A nanobody against a bacterial oxidoreductase

The binder covered a mixed surface on its target, a bacterial oxidoreductase: short strands bearing hydrophobic side chains, bordered by charged loops and helices.

Target sequence: MSRMVRDVMSLDAIAVEPMTSVARAAHLMRDQDVGGVLVSYDRDLFGMLTDRDIVVRTVAEDRDPHTTRVGSVCTRPPVVTLAPEDTTDHAAELMRRHAVRRLPVVEGDGSPVGIVSLSDLAATEEPDSPLADISRASPDR

Starting nanobody: EVQLVESGGGLVQAGESLRLSCAASGSISGIFSMGWYRQPPGKQREGVAAISSSGSPYYAESVKGRFAISKANAKNTVYLQMNSLRPEDTAVYYCKVFLSSGLYWGQGTQVTVSS

A model of the two together, with the target as the first chain:
């Protein structure tokens, strides 16, 4: 079954500027209960920062989250994005191809409108779908 | 500096309607999108509705068909028309504005729906 990304995406998209500290981004993720934020400046989507990025690219590298800027640790351009009318199957394929669990949803004029997570896709699929299998797999911890 | 002012909240009976508004002021340029979030008592904040710069509306499944988002670009104002309200719609409603300079939140307005 192929639903559109706009029908399953989270409207909880939160954005920060590239100069925002990793610590502040982490506080936003905690306070808003989200696993990722968009990184944007002056109509440009710079990237996306996930809680995994914070762990792997800041904490694991012994960087100070109060002085480390999200722009230096986020996913770099070109950022893989989805359009609201893309299919959930396409979204899942991009997540698999790029080994990411979240993708930003952006309109043709660059407007960020949401985020799709692997969990969002799995919650709307049948138990036997490839997305359900991925969602049930243990995190690579 | 960006300021967001929500209004229109209050106490209503189930089945009634409310209209929320949020006016953005200050150093606002390049609005990407505007939207509404809510935090029900004892629960996590959740997205309710968003409207893009092109005017395309987006809704959470729980409010589709009952809520309508719109905007007045000349006033930098976003509205949420909430029809057929239910007790589970009770929450603090927050305005969110996506600018090129970042994301900004309002202070919140309480909506209480009694049966």
């Amino acid at each position: 079954m192929s639903r559109m990304v706009r029908d399953v995406m989270s409207l909880d998209a939160i954005a920060v500027e590239p100069m925002t500290s990793v610590a502040r981004a982490a506080h936003l993720m905690r306070d808003q209960d989200v696993g990722g934020v968009l990184v944007s400046y002056d109509r440009d989507l710079f990237g996306m920062l996930t809680d995994r990025d914070i762990v792997v690219r800041t904490v694991a590298e012994d960087r100070d989250p109060h002085t480390t800027r999200v722009g230096s640790v986020c996913t770099r351009p070109p950022v893989v994005t989805l359009a609201p009318e893309d299919t959930t199957d396409h979204a899942a394929e991009l997540m698999r191809r790029h080994a990411v669990r979240r993708l930003p949803v952006v309109e043709g004029d660059g407007s960020p409108v949401g985020i799709v997570s692997l969990s969002d896709l799995a919650a709307t699929e049948e138990p036997d779908s490839p997305l359900a299998d991925i969602s049930r797999a243990s995190p690579d911890r | 500096e960006v300021q967001l002012v929500e209004s229109g909240g209050g106490l209503v009976q189930a089945g009634e309607s409310l209209r929320l508004s949020c006016a953005a002021s200050g150093s606002i340029s390049g609005i990407f999108s505007m939207g509404w979030y809510r935090q029900p008592p004892g629960k996590q904040r959740e997205g309710v509705a968003a409207i893009s710069s092109s005017g395309s509306p987006y809704y959470a499944e729980s409010v589709k068909g009952r809520f309508a988002i719109s905007k007045a670009n000349a006033k930098n104002t976003v509205y949420l028309q909430m029809n057929s309200l239910r007790p589970e719609d009770t929450a603090v409603y927050y305005c969110k504005v996506f600018l090129s300079s970042g994301l900004y939140w309002g202070q919140g307005t309480q909506v209480t729906v009694s049966s």

Residues are numbered sequentially along each chain, not by an antibody scheme. The nanobody's CDR3 lay over target A13, I14, A15 and L38, its CDR2 gathered around target E107, and its CDR1 reached target R43 and P112. All structures and outcomes here were computed for the interface, not measured. Each variant made swaps in the working design, the best binder so far, and was compared with it.

Variant 1. F32→L/Y58→F/F98→M touched every CDR. Binder F32 had rested on target R43 and P112, Y58 had hydrogen-bonded to target E107, and F98 had covered the hydrophobic strands. This variant was predicted to bind more weakly and was dropped. Its placement was uncertain, and no single swap could be blamed.

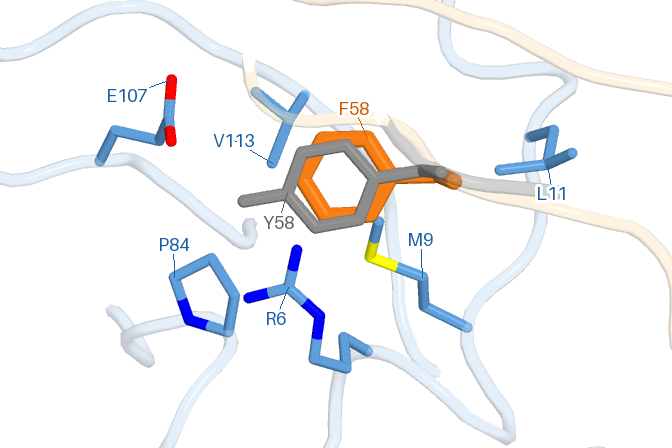
Y58→F among target R6, M9, P84 and E107, with the old side chain gray, the new one orange and target residues blue. These views use one predicted model apiece and draw its polar contacts as dashes; the text goes by what most predictions agree on, which may be fewer bonds.

Variant 2. S29→H changed a CDR1 serine with no lasting target contact. Predicted binding held about steady, so serine stayed. The complex could not be modelled reliably, leaving the histidine's role unclear.

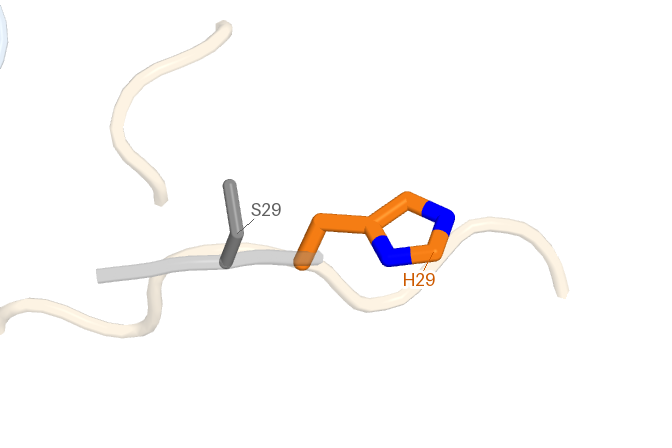
S29→H, with no target residue close enough to draw.

Variant 3. Y58→F alone removed the hydroxyl from a CDR2 tyrosine that lay against target R6, M9, P84 and V113 and bonded to E107. The swap seemed to hurt modelled binding and was discarded. No dependable pose emerged, but phenylalanine cannot donate that hydrogen bond, which probably explains the loss.

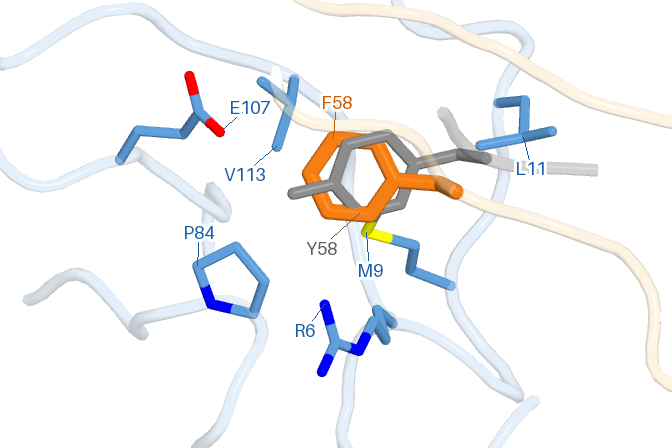
Y58→F beside target R6, M9, E107 and V113.

Variant 4. L103→P replaced a CDR3 leucine resting on target I14. With proline, predicted affinity rose sharply, and this became the working design. Proline still met I14, while binder S53 and K96 lost hydrogen bonds to target S111 and L11. The contacts do not explain the gain; proline's restricted backbone may have held the loop in a suitable shape.

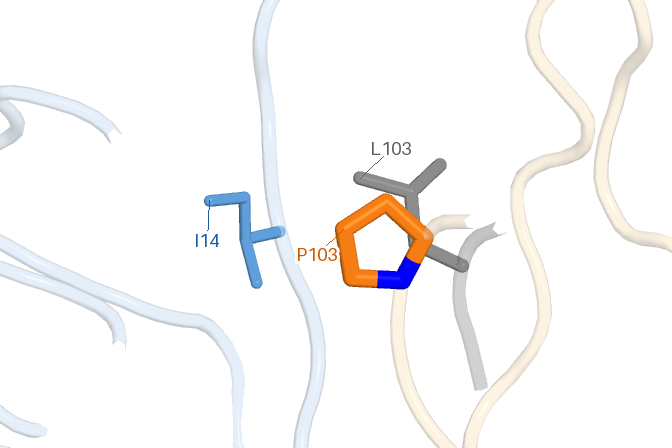
L103→P at target I14, with the old binder laid onto the new pose.

Variant 5. F32→L/F98→M exchanged two aromatic rings for more flexible hydrophobic chains. Binder F32 now lay on target D42 and P112, and F98 on target A13, I14 and A15. The variant was predicted to bind more strongly, and both swaps were kept. L32 met target R43 and P112, while M98 exchanged target A15 for L38. Flexible chains may have fitted this surface better, though neither swap was tested alone.

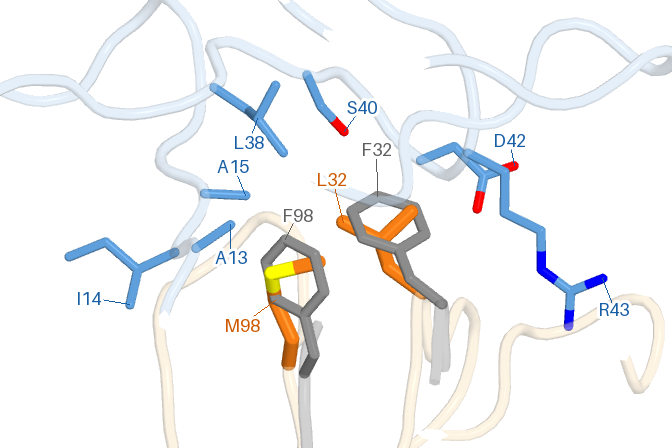
F32→L and F98→M near target A13, I14, L38 and R43.

Variant 6. S54→G/P103→L removed a CDR2 hydroxyl bonded to target E107 and a proline touching target I14 and L28. Predicted binding deteriorated greatly, and both swaps were rejected. Glycine made no stable contact, leucine met target I14 and Q32, and binder G102 lost its backbone bond to target A15. Undoing the proline probably contributed, although the glycine may have too.

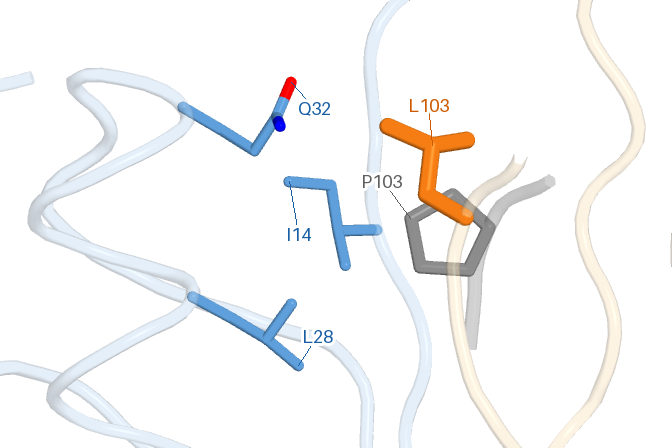
P103→L near target I14, L28 and Q32.

Variant 7. S29→H returned on the newer working design, whose serine still had no regular partner. It seemed not to matter for modelled binding and was not kept. Histidine found no partner either, suggesting a position peripheral to the interface.

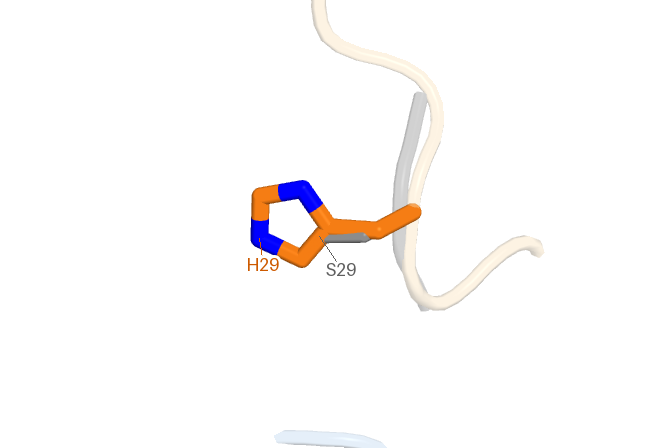
S29→H, with no target residue within drawing range.

Variant 8. S29→H/S33→T/L99→E changed two CDR1 serines without steady contacts and a CDR3 leucine grazing target A15. With these swaps, expected affinity rose, and all were carried forward. T33 settled against target V113, H29 brushed target R43, E99 only grazed A15, and binder S53 gained a bond to R43. Threonine's extra methyl against a valine is a plausible explanation, but it was never isolated.

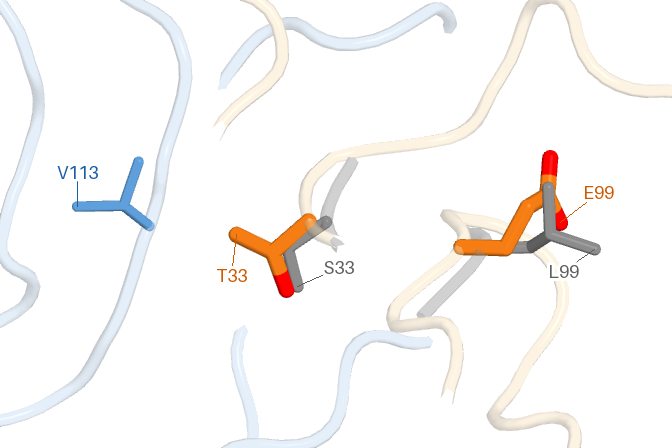
S33→T and L99→E, with target V113.

Variant 9. T33→A/P103→N altered the binder residues resting on target V113 and on target I14 and L28. This variant was predicted to bind far more weakly and was dropped. Its pose was unreliable. Alanine may have been too short to reach V113, and asparagine too polar and flexible to replace proline; either could account for the result.

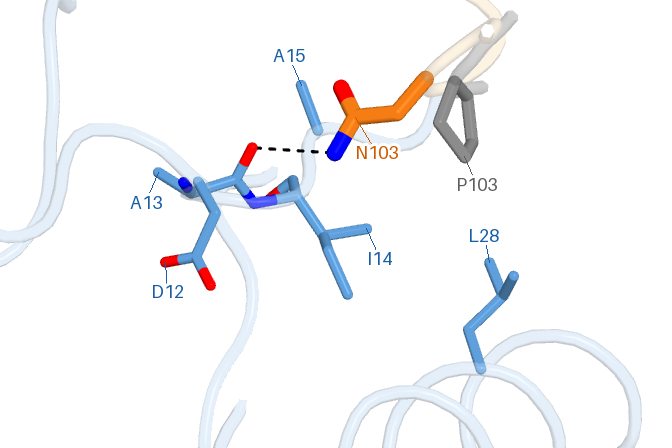
P103→N beside target I14, A15 and L28.

Variant 10. P57→M/S100→D changed two residues with backbone hydrogen bonds: CDR2 P57 to target R6, and CDR3 S100 to target E17. The serine also touched target S40. Computed binding deteriorated severely, so neither swap stayed. Without a trustworthy pose the cause is speculative: methionine may have loosened CDR2, or nearby target E17 and D42 may have repelled the aspartate.

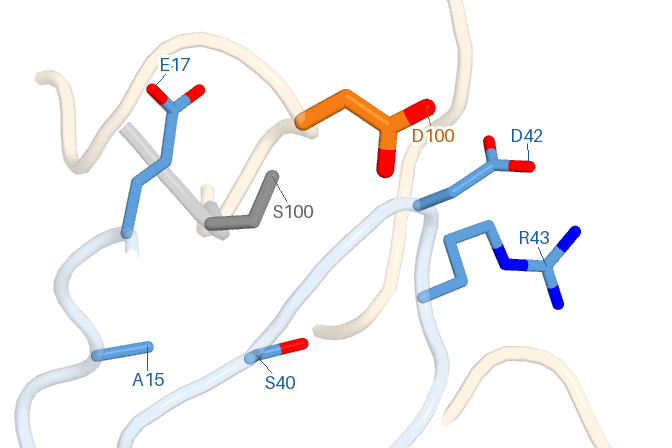
S100→D near target E17, S40 and D42, laid onto the earlier design's pose.

Variant 11. S52→N enlarged a CDR2 serine bonded to target E107. The swap seemed to hurt predicted binding badly and was discarded. The binder could not be placed with confidence. Asparagine can also donate hydrogen bonds, so the likelier problem was size or geometry.

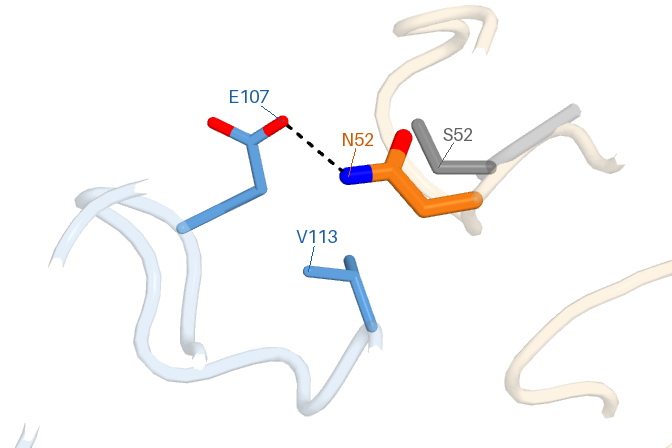
S52→N beside target E107 and V113.

Variant 12. T33→D/S100→Y replaced the threonine on target V113 and the serine next to target E17 and S40. With this pair, expected affinity fell steeply, and the working design stood. No reliable pose resulted. A charge against valine or a bulky ring in the serine's place could each have been responsible.

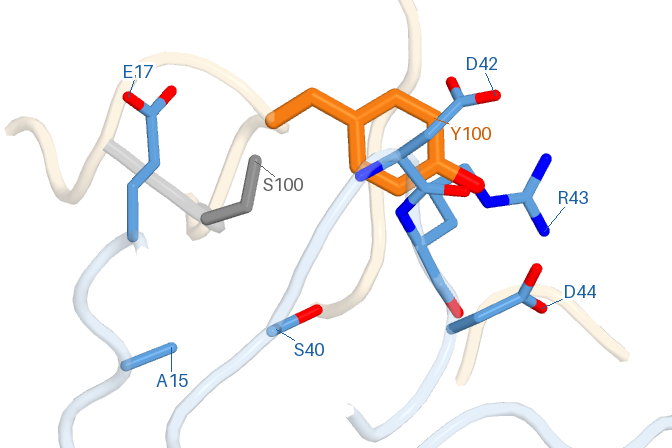
S100→Y near target E17, S40, D42 and R43, laid onto the earlier design's pose.

Variant 13. I28→T/H29→S/P103→A changed a CDR1 isoleucine without steady contacts, the histidine brushing target R43, and the proline on target I14 and L28. The variant was predicted to bind more weakly and was set aside. The CDR1 contacts were unchanged, but alanine lost both of proline's partners, and binder S100 left target S40. That points to position 103, without proving it.

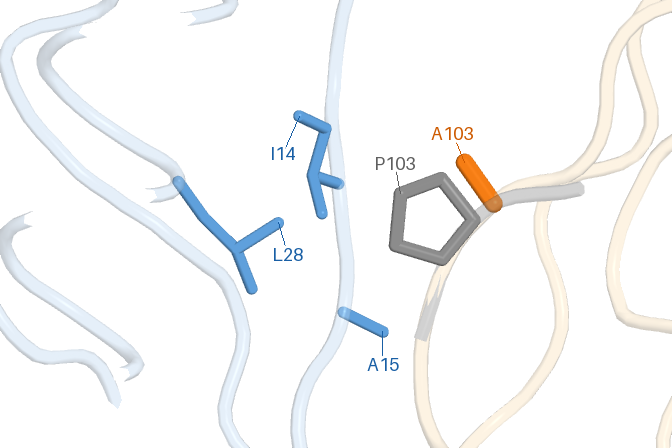
P103→A near target I14, A15 and L28.

Variant 14. E99→S removed a CDR3 charge that only grazed target A15. Predicted binding improved, and this became the working design. Serine lightly touched target A15 and V16, binder S100 gained a bond to the backbone of target D42, and framework R45 engaged target Q32 more closely. Shedding a negative charge near an acidic stretch of the target may have helped the loop settle.

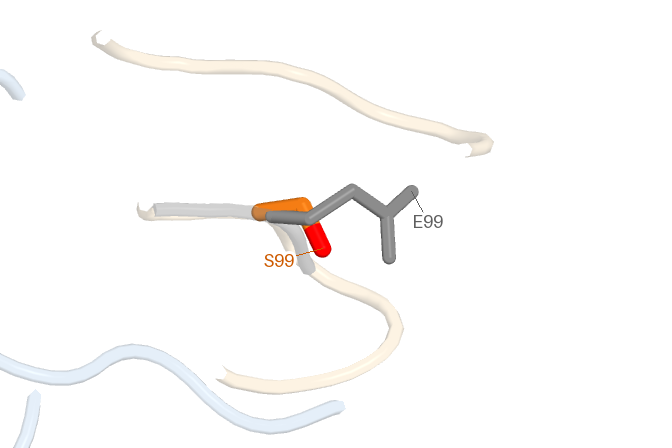
E99→S, with no target residue near enough to show.

Variant 15. Y58→E replaced the tyrosine that lay on target R6, M9 and P84 and bonded to E107. It seemed to hurt modelled binding severely and was rejected. The pose was uncertain, but glutamate lacks both ring and hydroxyl and would probably repel E107. The milder loss with phenylalanine, on an earlier design, suggests the ring also counted.

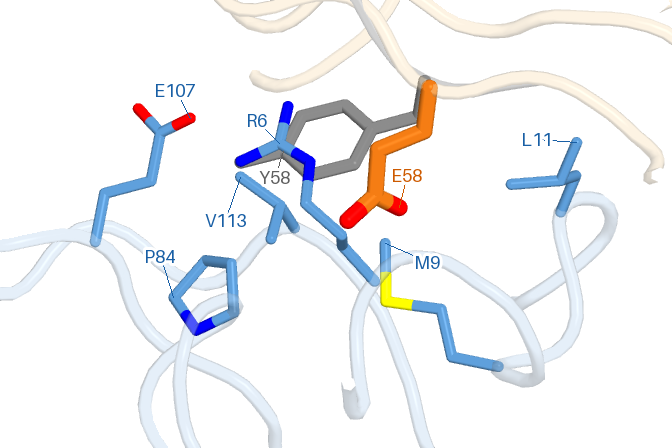
Y58→E among target R6, M9, P84 and E107, laid onto the earlier design's pose.

Variant 16. S56→N enlarged another CDR2 serine bonded to target E107. With asparagine, expected affinity held about steady, so serine remained. N56 kept the bond and also leaned on E107, while binder S54 lost its own bond to that glutamate and binder R45 loosened from target Q32. The gains and losses may have cancelled.

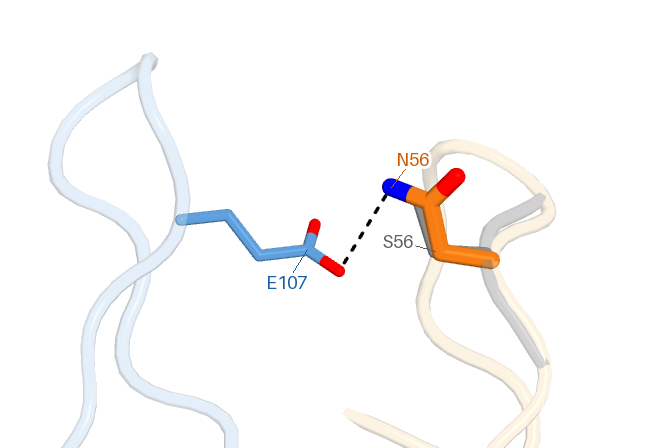
S56→N beside target E107.

Variant 17. L32→E put a charge in place of the CDR1 leucine resting on target R43 and P112. This variant was predicted to bind far more weakly and was dropped. No credible pose emerged. Despite the nearby arginine, the site apparently preferred a hydrophobic partner, as both phenylalanine and leucine had been, and target D42 may have repelled the glutamate.

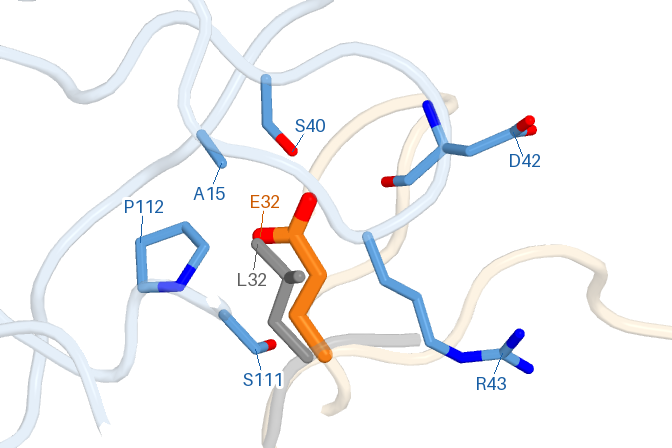
L32→E near target D42, R43 and P112, laid onto the earlier design's pose.

Variant 18. S52→Y placed a large ring where the CDR2 serine bonded to target E107. Computed binding deteriorated greatly, and serine stayed. Tyrosine pressed against target M9, E107 and V113 but lost the hydrogen bond, while binder T33 left V113 and binder R45 lost its bonds to target Q32. Like the asparagine result, this suggests room for only a small donor.

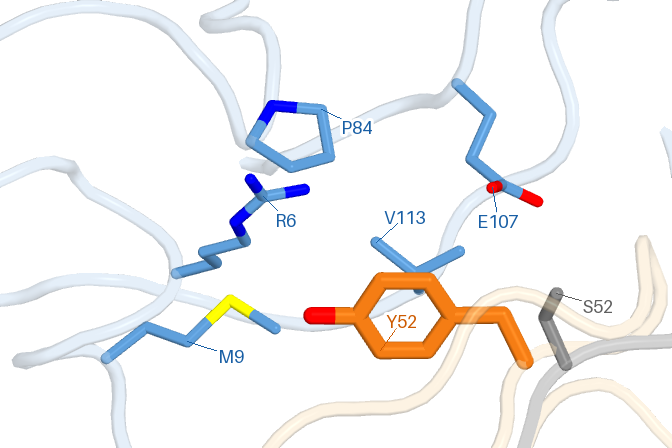
S52→Y among target M9, E107 and V113.

The best design was variant 14, which differed from the start by S29→H/F32→L/S33→T/F98→M/L99→S/L103→P. It had a confidently modelled interface and was predicted to bind far more strongly than the starting nanobody.

Final nanobody: EVQLVESGGGLVQAGESLRLSCAASGSIHGILTMGWYRQPPGKQREGVAAISSSGSPYYAESVKGRFAISKANAKNTVYLQMNSLRPEDTAVYYCKVMSSSGPYWGQGTQVTVSS

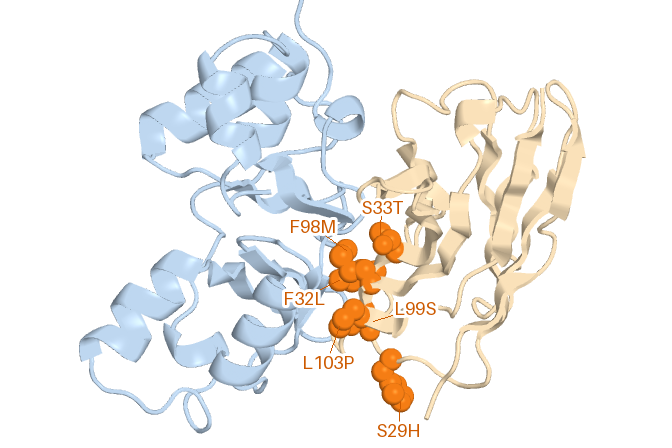
The final complex, target pale blue and binder pale orange, with side chains that differ from the start as orange spheres.

For this target, the predictions favor hydrogen-bond donors around its E107: a small serine at binder 52, a tyrosine at 58 whose ring covers target R6, M9 and P84, and supporting serines at 54 and 56, the latter replaceable by asparagine. They favor proline at binder 103 against target I14 and L28, and serine over glutamate at 99. With less certainty, because the swaps came in groups, they favor methionine at 98 over the hydrophobic strands, leucine at 32 against target R43 and P112, threonine at 33 on target V113, and retaining P57 and S100. Binder R45, E61 and K64 add salt bridges to target D12, R3 and D7, though these were never varied. The predictions argue against enlarging binder 52, removing the hydroxyl at 58, giving up the proline at 103, or placing acidic side chains at 32 and 58, and possibly at 33 and 100.